The target is an HTH araC/xylS-type domain-containing protein.

Target sequence: MDVLAEALRVSGARGALGVVLEAGGTWGLWLDSSPGAALHVVSRGTMWLHVPGGKPLEVGEGDAVLLPPGTAHGLAGGPDTVMGPCDREATGRALTDGSALHLGSDPARTEVLILRYEQDPEVSTPVLTSLARPMHVTSRENAQFRKTVEFLTAELAQPQIGTTAAVNSIVDLLLIQFVRVWLARHPERQPGSWLGGMRDPVVRDALERVHARPEHPWTTESLAAATSVSRATLSRHFRSALGQTPGAYVTQWRLDLASVRLRDTDEPVESIADAVGYASPHAFSRAFRRARGMPPGEYRARLRGDRGQTATGGNA

Starting minibinder sequence: DLRRIERKLDRFHDRKLRELAELLREVSGIGDPEEAERRMDQFQADFRRELAELFREIDRELEELAAS

Folding the sequences together gives this model.
Amino acid sequence: MDVLAEALRVSGARGALGVVLEAGGTWGLWLDSSPGAALHVVSRGTMWLHVPGGKPLEVGEGDAVLLPPGTAHGLAGGPDTVMGPCDREATGRALTDGSALHLGSDPARTEVLILRYEQDPEVSTPVLTSLARPMHVTSRENAQFRKTVEFLTAELAQPQIGTTAAVNSIVDLLLIQFVRVWLARHPERQPGSWLGGMRDPVVRDALERVHARPEHPWTTESLAAATSVSRATLSRHFRSALGQTPGAYVTQWRLDLASVRLRDTDEPVESIADAVGYASPHAFSRAFRRARGMPPGEYRARLRGDRGQTATGGNA
Amino acid sequence: DLRRIERKLDRFHDRKLRELAELLREVSGIGDPEEAERRMDQFQADFRRELAELFREIDRELEELAAS
Repeated sequence: MDVLAEALRVSGARGALGVVLEAGGTWGLWLDSSPGAALHVVSRGTMWLHVPGGKPLEVGEGDAVLLPPGTAHGLAGGPDTVMGPCDREATGRALTDGSALHLGSDPARTEVLILRYEQDPEVSTPVLTSLARPMHVTSRENAQFRKTVEFLTAELAQPQIGTTAAVNSIVDLLLIQFVRVWLARHPERQPGSWLGGMRDPVVRDALERVHARPEHPWTTESLAAATSVSRATLSRHFRSALGQTPGAYVTQWRLDLASVRLRDTDEPVESIADAVGYASPHAFSRAFRRARGMPPGEYRARLRGDRGQTATGGNA
Repeated sequence: DLRRIERKLDRFHDRKLRELAELLREVSGIGDPEEAERRMDQFQADFRRELAELFREIDRELEELAAS
């Protein structure tokens, strides 16, 4: 199986509804892990993005950030601001009637479009599967991106019949521009890029084998043997091309496949763990929680509740 | 090369943005809400189909680039 085609099949993109945040003065908001990706667009002012383990990132007017599924993060007016949970009642009203969520004090110098992005299996994109960390796109980098943000802002400000379909289409346009910017940053030359991995013949051969049989008990030793190189050679090429060990990649891929099965099937968590190569449901659940910020059963339940589907079987 | 893929993405983006903006203008003048909604839903479905085709094409081009 083609490594790129498989990555595209695992990933999917679909815009979702969100909240308009109006914020001023000292303010901070912590957003817990979500099954879907997070997309934030600064329509007015500036903000700071806080991701555990990283430095605070300033996000300017017209900029956007895309965060992988399961990434807990914070939005704040400053790099050192204390961040707290959303007011659940105010957030619920904002989602229901479209009113803005207000934080801090007047005047509200910052406006952020907080979008939750549900994966859509009908659309595949390598950018969502390839992101190991937040992606920040600035309005100065790309005129098409800037125009698309302006269009999104205008549509959200004046809702009409068909606004949901329009917003979803505009988010798909933004995803195209995330891919475009990702390509312009020359991912084939960057450590940790799967495109860079595809250009390395040793890594490409290994990736094809892992993707063909993700359930196989791959070790660095067995994968090196299958690709006819030494263990040291395989590890060096993986570190150089992907910025991670062969074992770390296998784990990542298995969890990506598990996420798709959790979304698309009613299979018990134990069956999914076995199908993607975990000998223990407990080991699977720990690895999944570490990578996605929540247990697999909770991940499935949130995907089902967010989509409004009628699925009744929620096994943890 | 990657620049050709980038231009293809840019052309697709510009065309779809223009088409969407035009559709929204047309829909705002439709008196029948159900017809307006049907047209928007159809646009989104067609767009997603075209997007899937675009990404498959880019997939092939990236594979060719990686093989060279």

All structures and binding effects described here were computed, and none was measured.

## Variant 1: Phe12Trp/Arg48Glu

Introduced into the starting binder, Phe12Trp/Arg48Glu was a predicted setback for binding. Phe12, on the binder's first helix, had rested against target Ile176, while Arg48, on the second helix, had formed salt bridges with target Asp120 and Asp172. The variant could not be placed reliably on the target, so its new contacts were unknown. A glutamate facing two aspartates would probably be repelled, but the larger ring at position 12 may also have contributed.

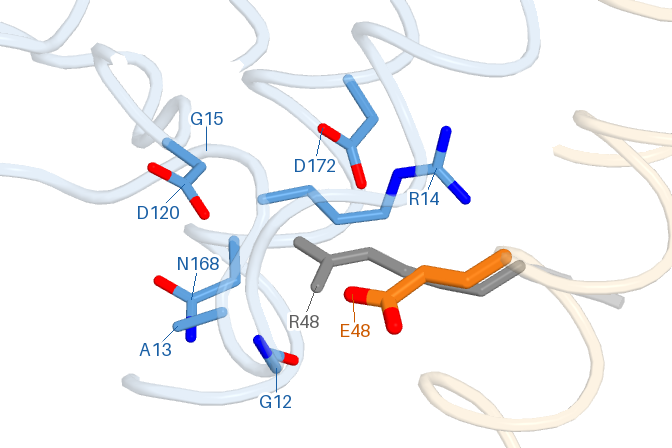
Arg48Glu is shown with the old side chain in gray, the new one in orange and target residues, including Arg14, Asp120 and Asp172, in blue. These views use one predicted model apiece and draw its polar contacts as dashes; the description keeps to bonds found in a majority of the models.

## Variant 2: Asp14Glu/Arg48Met

Against the best design so far, still the starting sequence, Asp14Glu/Arg48Met was predicted to lose heavily on binding. Binder Asp14 had been hydrogen-bonded to target Gln144. Glutamate kept the charge on a longer side chain, whereas methionine at position 48 removed the charge that had paired with the target's aspartates. No dependable bound structure emerged, and this variant alone could not separate the two effects.

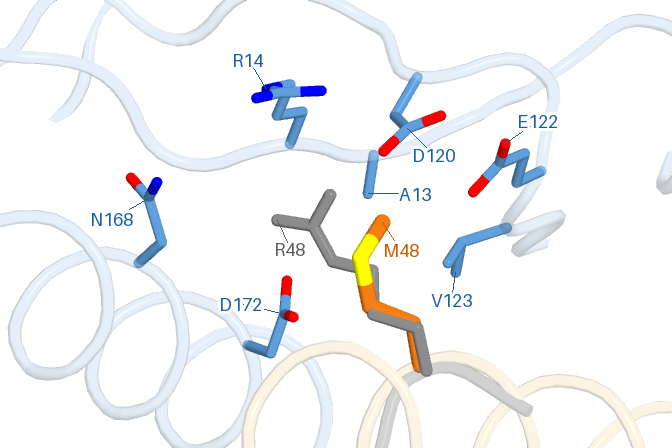
Arg48Met is shown near target Arg14, Asp120 and Asp172, with the variant laid onto the earlier design's pose.

## Variant 3: Leu24Phe

For Leu24Phe, the computed verdict was far worse. Leu24, on the binder's first helix, had sat against target Phe151 and Ala166, and with phenylalanine there the binder had no convincing placement. Since both side chains are hydrophobic, shape was the likelier problem: a broad, rigid ring may not fit where a branched leucine did.

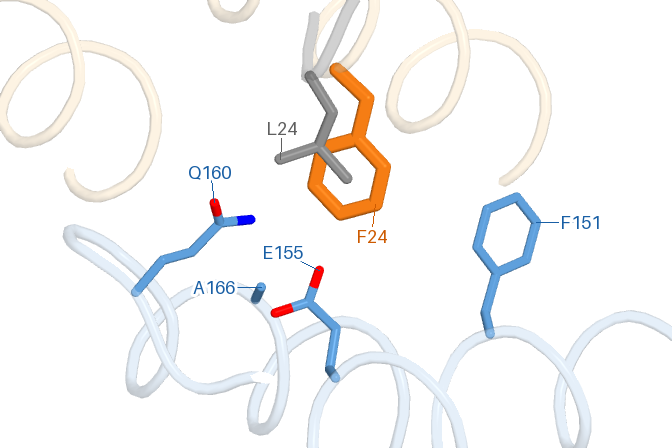
Leu24Phe is shown with target Phe151, Glu155, Gln160 and Ala166.

## Variant 4: Lys16Leu/Ala66Leu

Putting Lys16Leu/Ala66Leu into the binder was a large setback for predicted binding. Binder Lys16 had only grazed target Leu173. Ala66, near the end of the second helix, had touched target Met198 and made a hydrogen bond through its backbone to target Arg204. The variant's bound arrangement was uncertain, and these modest contacts did not explain so large a loss or show which change caused it.

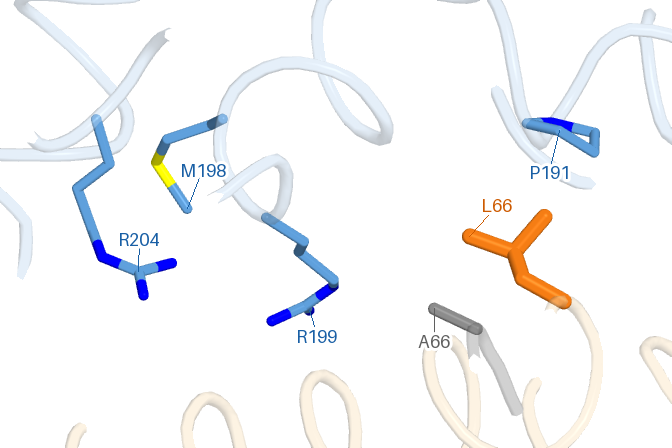
Ala66Leu is shown with target Pro191, Met198, Arg199 and Arg204.

## Variant 5: Glu37Met

Compared with the best design so far, Glu37Met was expected to lose on binding. Glu37, on the binder's second helix, had just brushed target Ile161, and the methionine settled against neighboring Gly162 in the same loop. Elsewhere, binder His13 lost its hydrogen bond to target Gln177, and binder Gln44 lost contact with target Ala165. The new loop contact may have been too little to offset those losses.

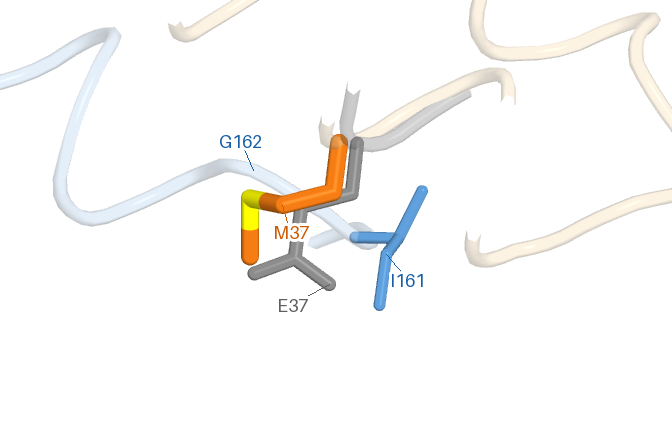
Glu37Met is shown beside target Ile161 and Gly162.

## Variant 6: Arg48Leu

The prediction for Arg48Leu was far worse binding. With only this change, the binder gave up its salt bridges to target Asp120 and Asp172 and no longer had a well-defined position on the target. Leucine offers a carboxylate neither an opposite charge nor a hydrogen bond, which probably made it a poor partner for this acidic patch.

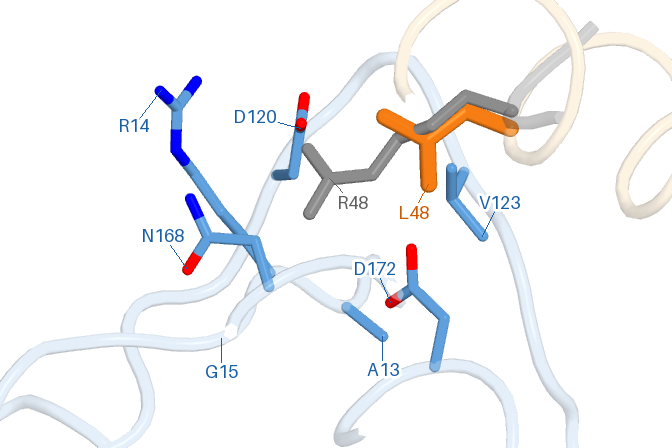
Arg48Leu is shown near target Asp120, Val123 and Asp172, with the variant superimposed on the earlier design's pose.

## Variant 7: Leu20Val

In this binder, Leu20Val was a major setback for modelled binding. Leu20, on the first helix, had nestled against target Phe151, Ser169 and Ile170. Valine is shorter, branches close to the backbone and is less favorable in a helix, so it may have fallen short of that surface or unsettled the helix. There was no trustworthy complex with which to distinguish those explanations.

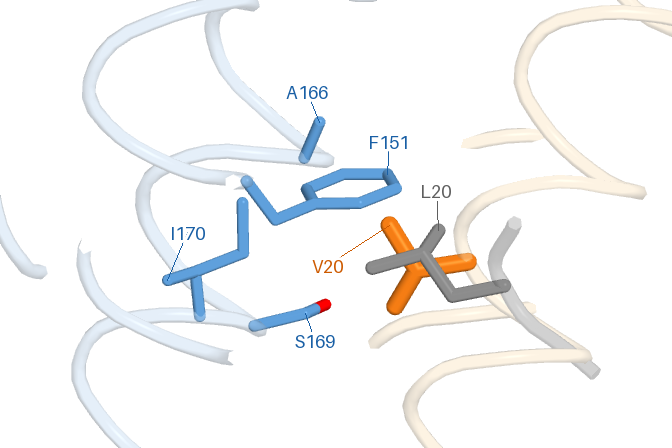
Leu20Val is shown with target Phe151, Ala166, Ser169 and Ile170.

## Variant 8: Asp10Asn/Asp14Phe

Set against the best design so far, Asp10Asn/Asp14Phe lost by a wide margin in predicted binding. On the binder's first helix, Asp10 had formed a salt bridge with target Arg180, and both its backbone and Asp14 had been hydrogen-bonded to target Gln144. Asparagine removed the charge needed for the bridge, and phenylalanine removed the polar group at position 14. Either could have contributed, and the variant gave no reliable picture of new contacts.

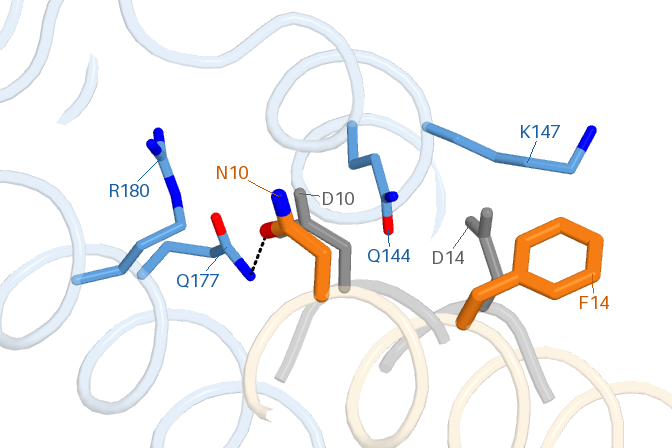
Asp10Asn/Asp14Phe is shown with target Gln144, Lys147, Gln177 and Arg180.

## Variant 9: Arg48Met

For Arg48Met alone, the computed call was far worse. Methionine is long and flexible like the binder's arginine, but cannot form its salt bridges to target Asp120 and Asp172, and the binding mode was again unresolved. This change was therefore enough to produce a large loss without Asp14Glu, although that did not establish that Asp14Glu was harmless.

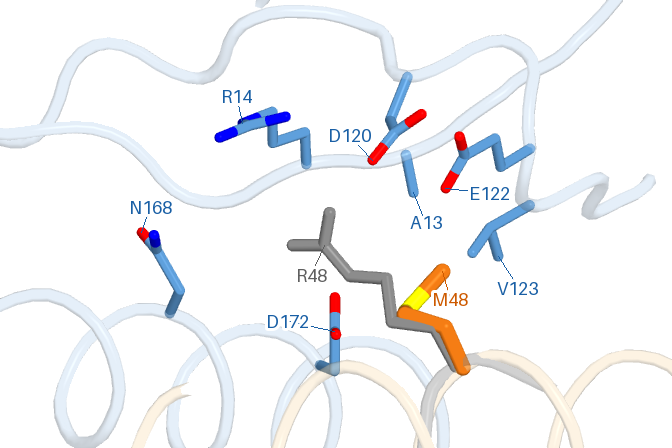
Arg48Met is shown near target Asp120, Glu122 and Asp172, with the variant overlaid on the earlier design's pose.

## Variant 10: Leu20Gln

Introducing Leu20Gln set predicted binding back a long way. It put a polar amide where the binder's leucine had met target Phe151, Ser169 and Ile170, and no credible bound arrangement was found. Burying an amide is costly unless it finds hydrogen-bond partners. Together with the valine result, this suggested that position 20 needed both leucine's shape and its hydrophobicity.

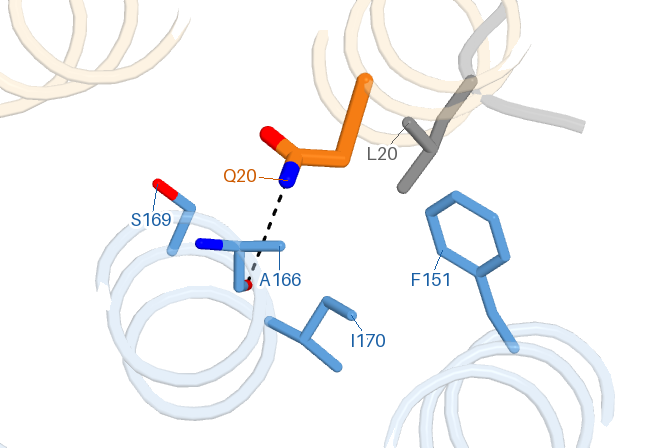
Leu20Gln is shown with target Phe151, Ala166, Ser169 and Ile170.

## Variant 11: Arg48Ile

Relative to the best design so far, Arg48Ile was predicted to lose badly on binding. The binder's position on the target was once more uncertain. Isoleucine differs in shape from leucine and methionine, yet all three fared alike. That pointed to what they shared: a nonpolar side chain where target Asp120 and Asp172 had had a positive partner.

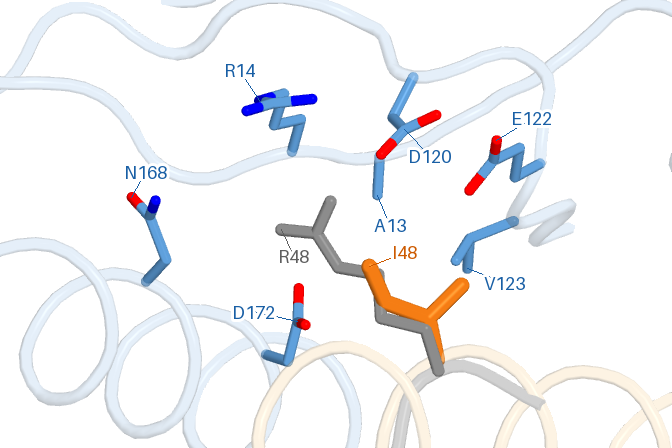
Arg48Ile is shown near target Asp120, Val123 and Asp172, with the variant laid onto the earlier design's pose.

## Variant 12: Arg48Ser

The modelled verdict on Arg48Ser was worse, so the starting sequence remained the best design so far. The serine made no consistent contact with the target, the salt bridges were gone, and binder Leu51 also lost its contact with target Asp172. The penalty was smaller than with the hydrophobic replacements, perhaps because a small polar residue left the target's aspartates open to water.

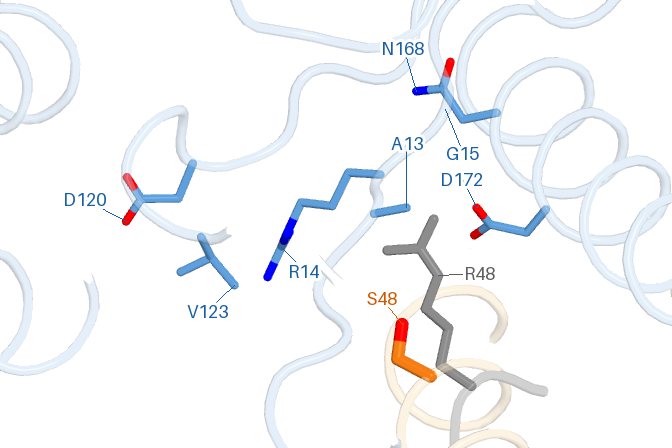
Arg48Ser is shown with target Arg14, Asp120, Asn168 and Asp172.

## Variant 13: Asp59Glu/Ala66Tyr

Introduced into the binder's second helix, Asp59Glu/Ala66Tyr was an improvement for predicted binding. Glu59 kept the contact that aspartate had made with target Leu4 and added a hydrogen bond to the backbone of target Ala5. Tyr66 exchanged alanine's contacts with target Met198 and Arg204 for packing against target Glu188, Leu195 and Arg199. A ring tipped with a hydroxyl plausibly suited that mixture of charged and hydrophobic residues.

Elsewhere, binder Leu20 gained contact with target Ala166, while binder His13 lost its hydrogen bond to target Gln177 and binder Phe47 came away from target Ile176. Neither change was tried alone, so neither could take the credit. Both were carried forward in the new best design so far.

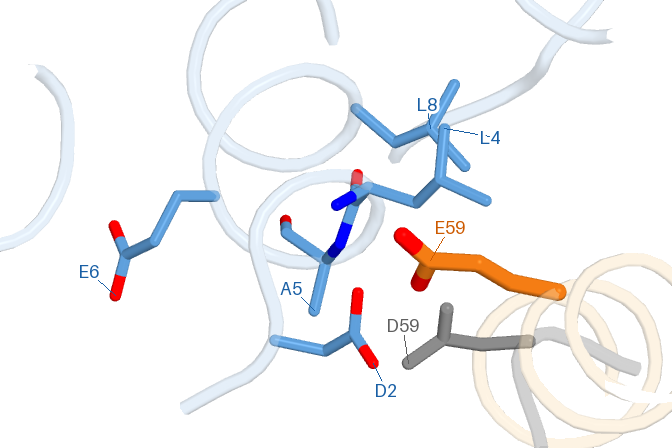
Asp59Glu is shown with target Asp2, Leu4, Ala5, Glu6 and Leu8.

## Variant 14: Ser28Arg

Against the best design so far, now carrying Glu59 and Tyr66, Ser28Arg was predicted to win on binding. Ser28, near the end of the binder's first helix, had scarcely reached target Gln160. Arginine formed a salt bridge with target Glu155, lay along target Gln160 and Ile161, and made hydrogen bonds to the Ile161 backbone and to target Thr163. Its length and charged tip probably let it engage a region that serine was too short to use.

The hydrogen bond from binder His13 to target Gln177 also returned. Binder Leu20 traded target Ala166 and Ile170 for Ser169, and binder Leu24 traded target Glu155 for Gly162. Arg28 was kept.

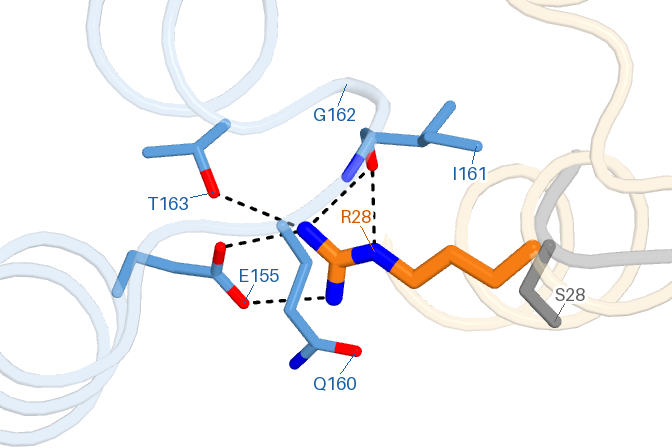
Ser28Arg is shown with target Glu155, Gln160, Ile161, Gly162 and Thr163.

## Variant 15: Leu17Gln/Leu24Phe

For Leu17Gln/Leu24Phe, the prediction was far worse than for the best design so far. Binder Gln17 retained leucine's contacts with target Phe151 and Leu173 and added a hydrogen bond to target Thr148. Binder Phe24 kept target Ala166 but lost Phe151 and Gly162.

Binder Pro33 and Glu37 picked up contacts with target Ile161, as did binder Phe43 with target Ser169. Along the first helix, however, Glu6 lost its salt bridge to target Arg180, Asp10 its backbone hydrogen bond to target Gln144, and His13 its packing against target Thr148. That helix may have been less well seated. Leu24Phe had already done badly alone, making it a suspect, but Gln17 could have added to the loss. Neither was kept.

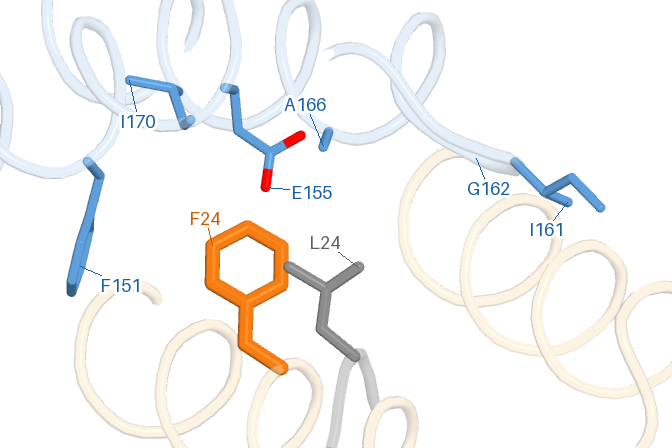
Leu24Phe is shown with target Phe151, Glu155, Gly162 and Ala166.

## Variant 16: Glu6Lys

Added to the best design so far, Glu6Lys was a setback for computed binding. Glu6, early in the binder's first helix, had lain against target Arg180 and formed a salt bridge with it, whereas lysine touched target Ala184 instead. Reversing the charge beside an arginine was the likeliest cause of the loss. Contacts also shifted along the second helix: binder Phe55 exchanged target Thr125 for Trp194, binder Glu59 gained target Met198, and binder Gln44 lost target Asn168. The change was not retained.

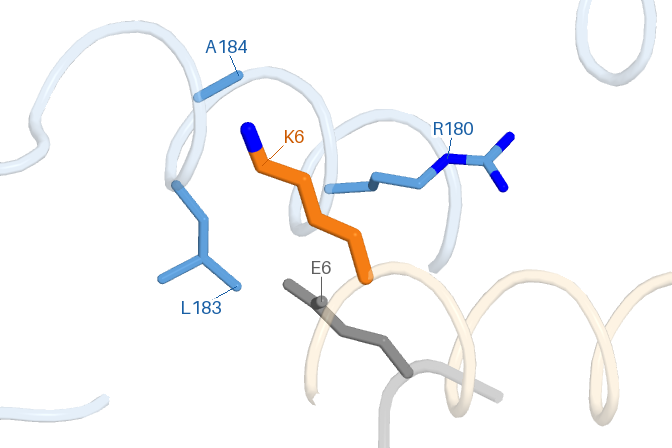
Glu6Lys is shown with target Arg180, Leu183 and Ala184.

## The resulting design

The best design overall was variant 14, which carried Ser28Arg/Asp59Glu/Ala66Tyr. It was predicted to bind far better than the starting design, and its interface was modelled with confidence.

Final sequence: DLRRIERKLDRFHDRKLRELAELLREVRGIGDPEEAERRMDQFQADFRRELAELFREIERELEELYAS

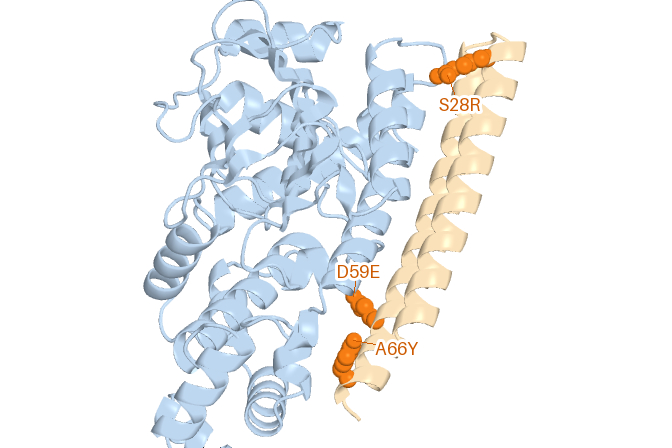
The whole final complex is shown with the target in pale blue, the binder in pale orange and the side chains of Ser28Arg/Asp59Glu/Ala66Tyr as orange spheres.

## What this target wants from a binder

The predictions favored two helices with hydrophobic contacts flanked by complementary charges. On the binder's first helix, Leu17, Leu20 and Leu24 gathered around target Phe151. On the second, Phe47, Leu51 and Phe55 covered a surface including target Val123, Ile176 and Val179, though these three were never varied. Neither was binder His13, which hydrogen-bonded to target Thr148 and Gln177.

Among charged residues, the predictions favored arginine at binder position 48, facing target Asp120 and Asp172, and at position 28, reaching target Glu155 and the nearby loop. They also favored an acidic residue facing target Arg180 at binder position 6 and, less certainly, at position 10. Glu59 and Tyr66 were favored as a pair, although only the tyrosine retained clear target contacts in the final model.

The predictions argued against replacing binder Arg48, especially with a hydrophobic residue, and against shortening Leu20 or making it polar, enlarging Leu24 to phenylalanine, or reversing the charge of Glu6. Adding hydrophobic side chains at the margins, as in Glu37Met and Lys16Leu/Ala66Leu, was also disfavored.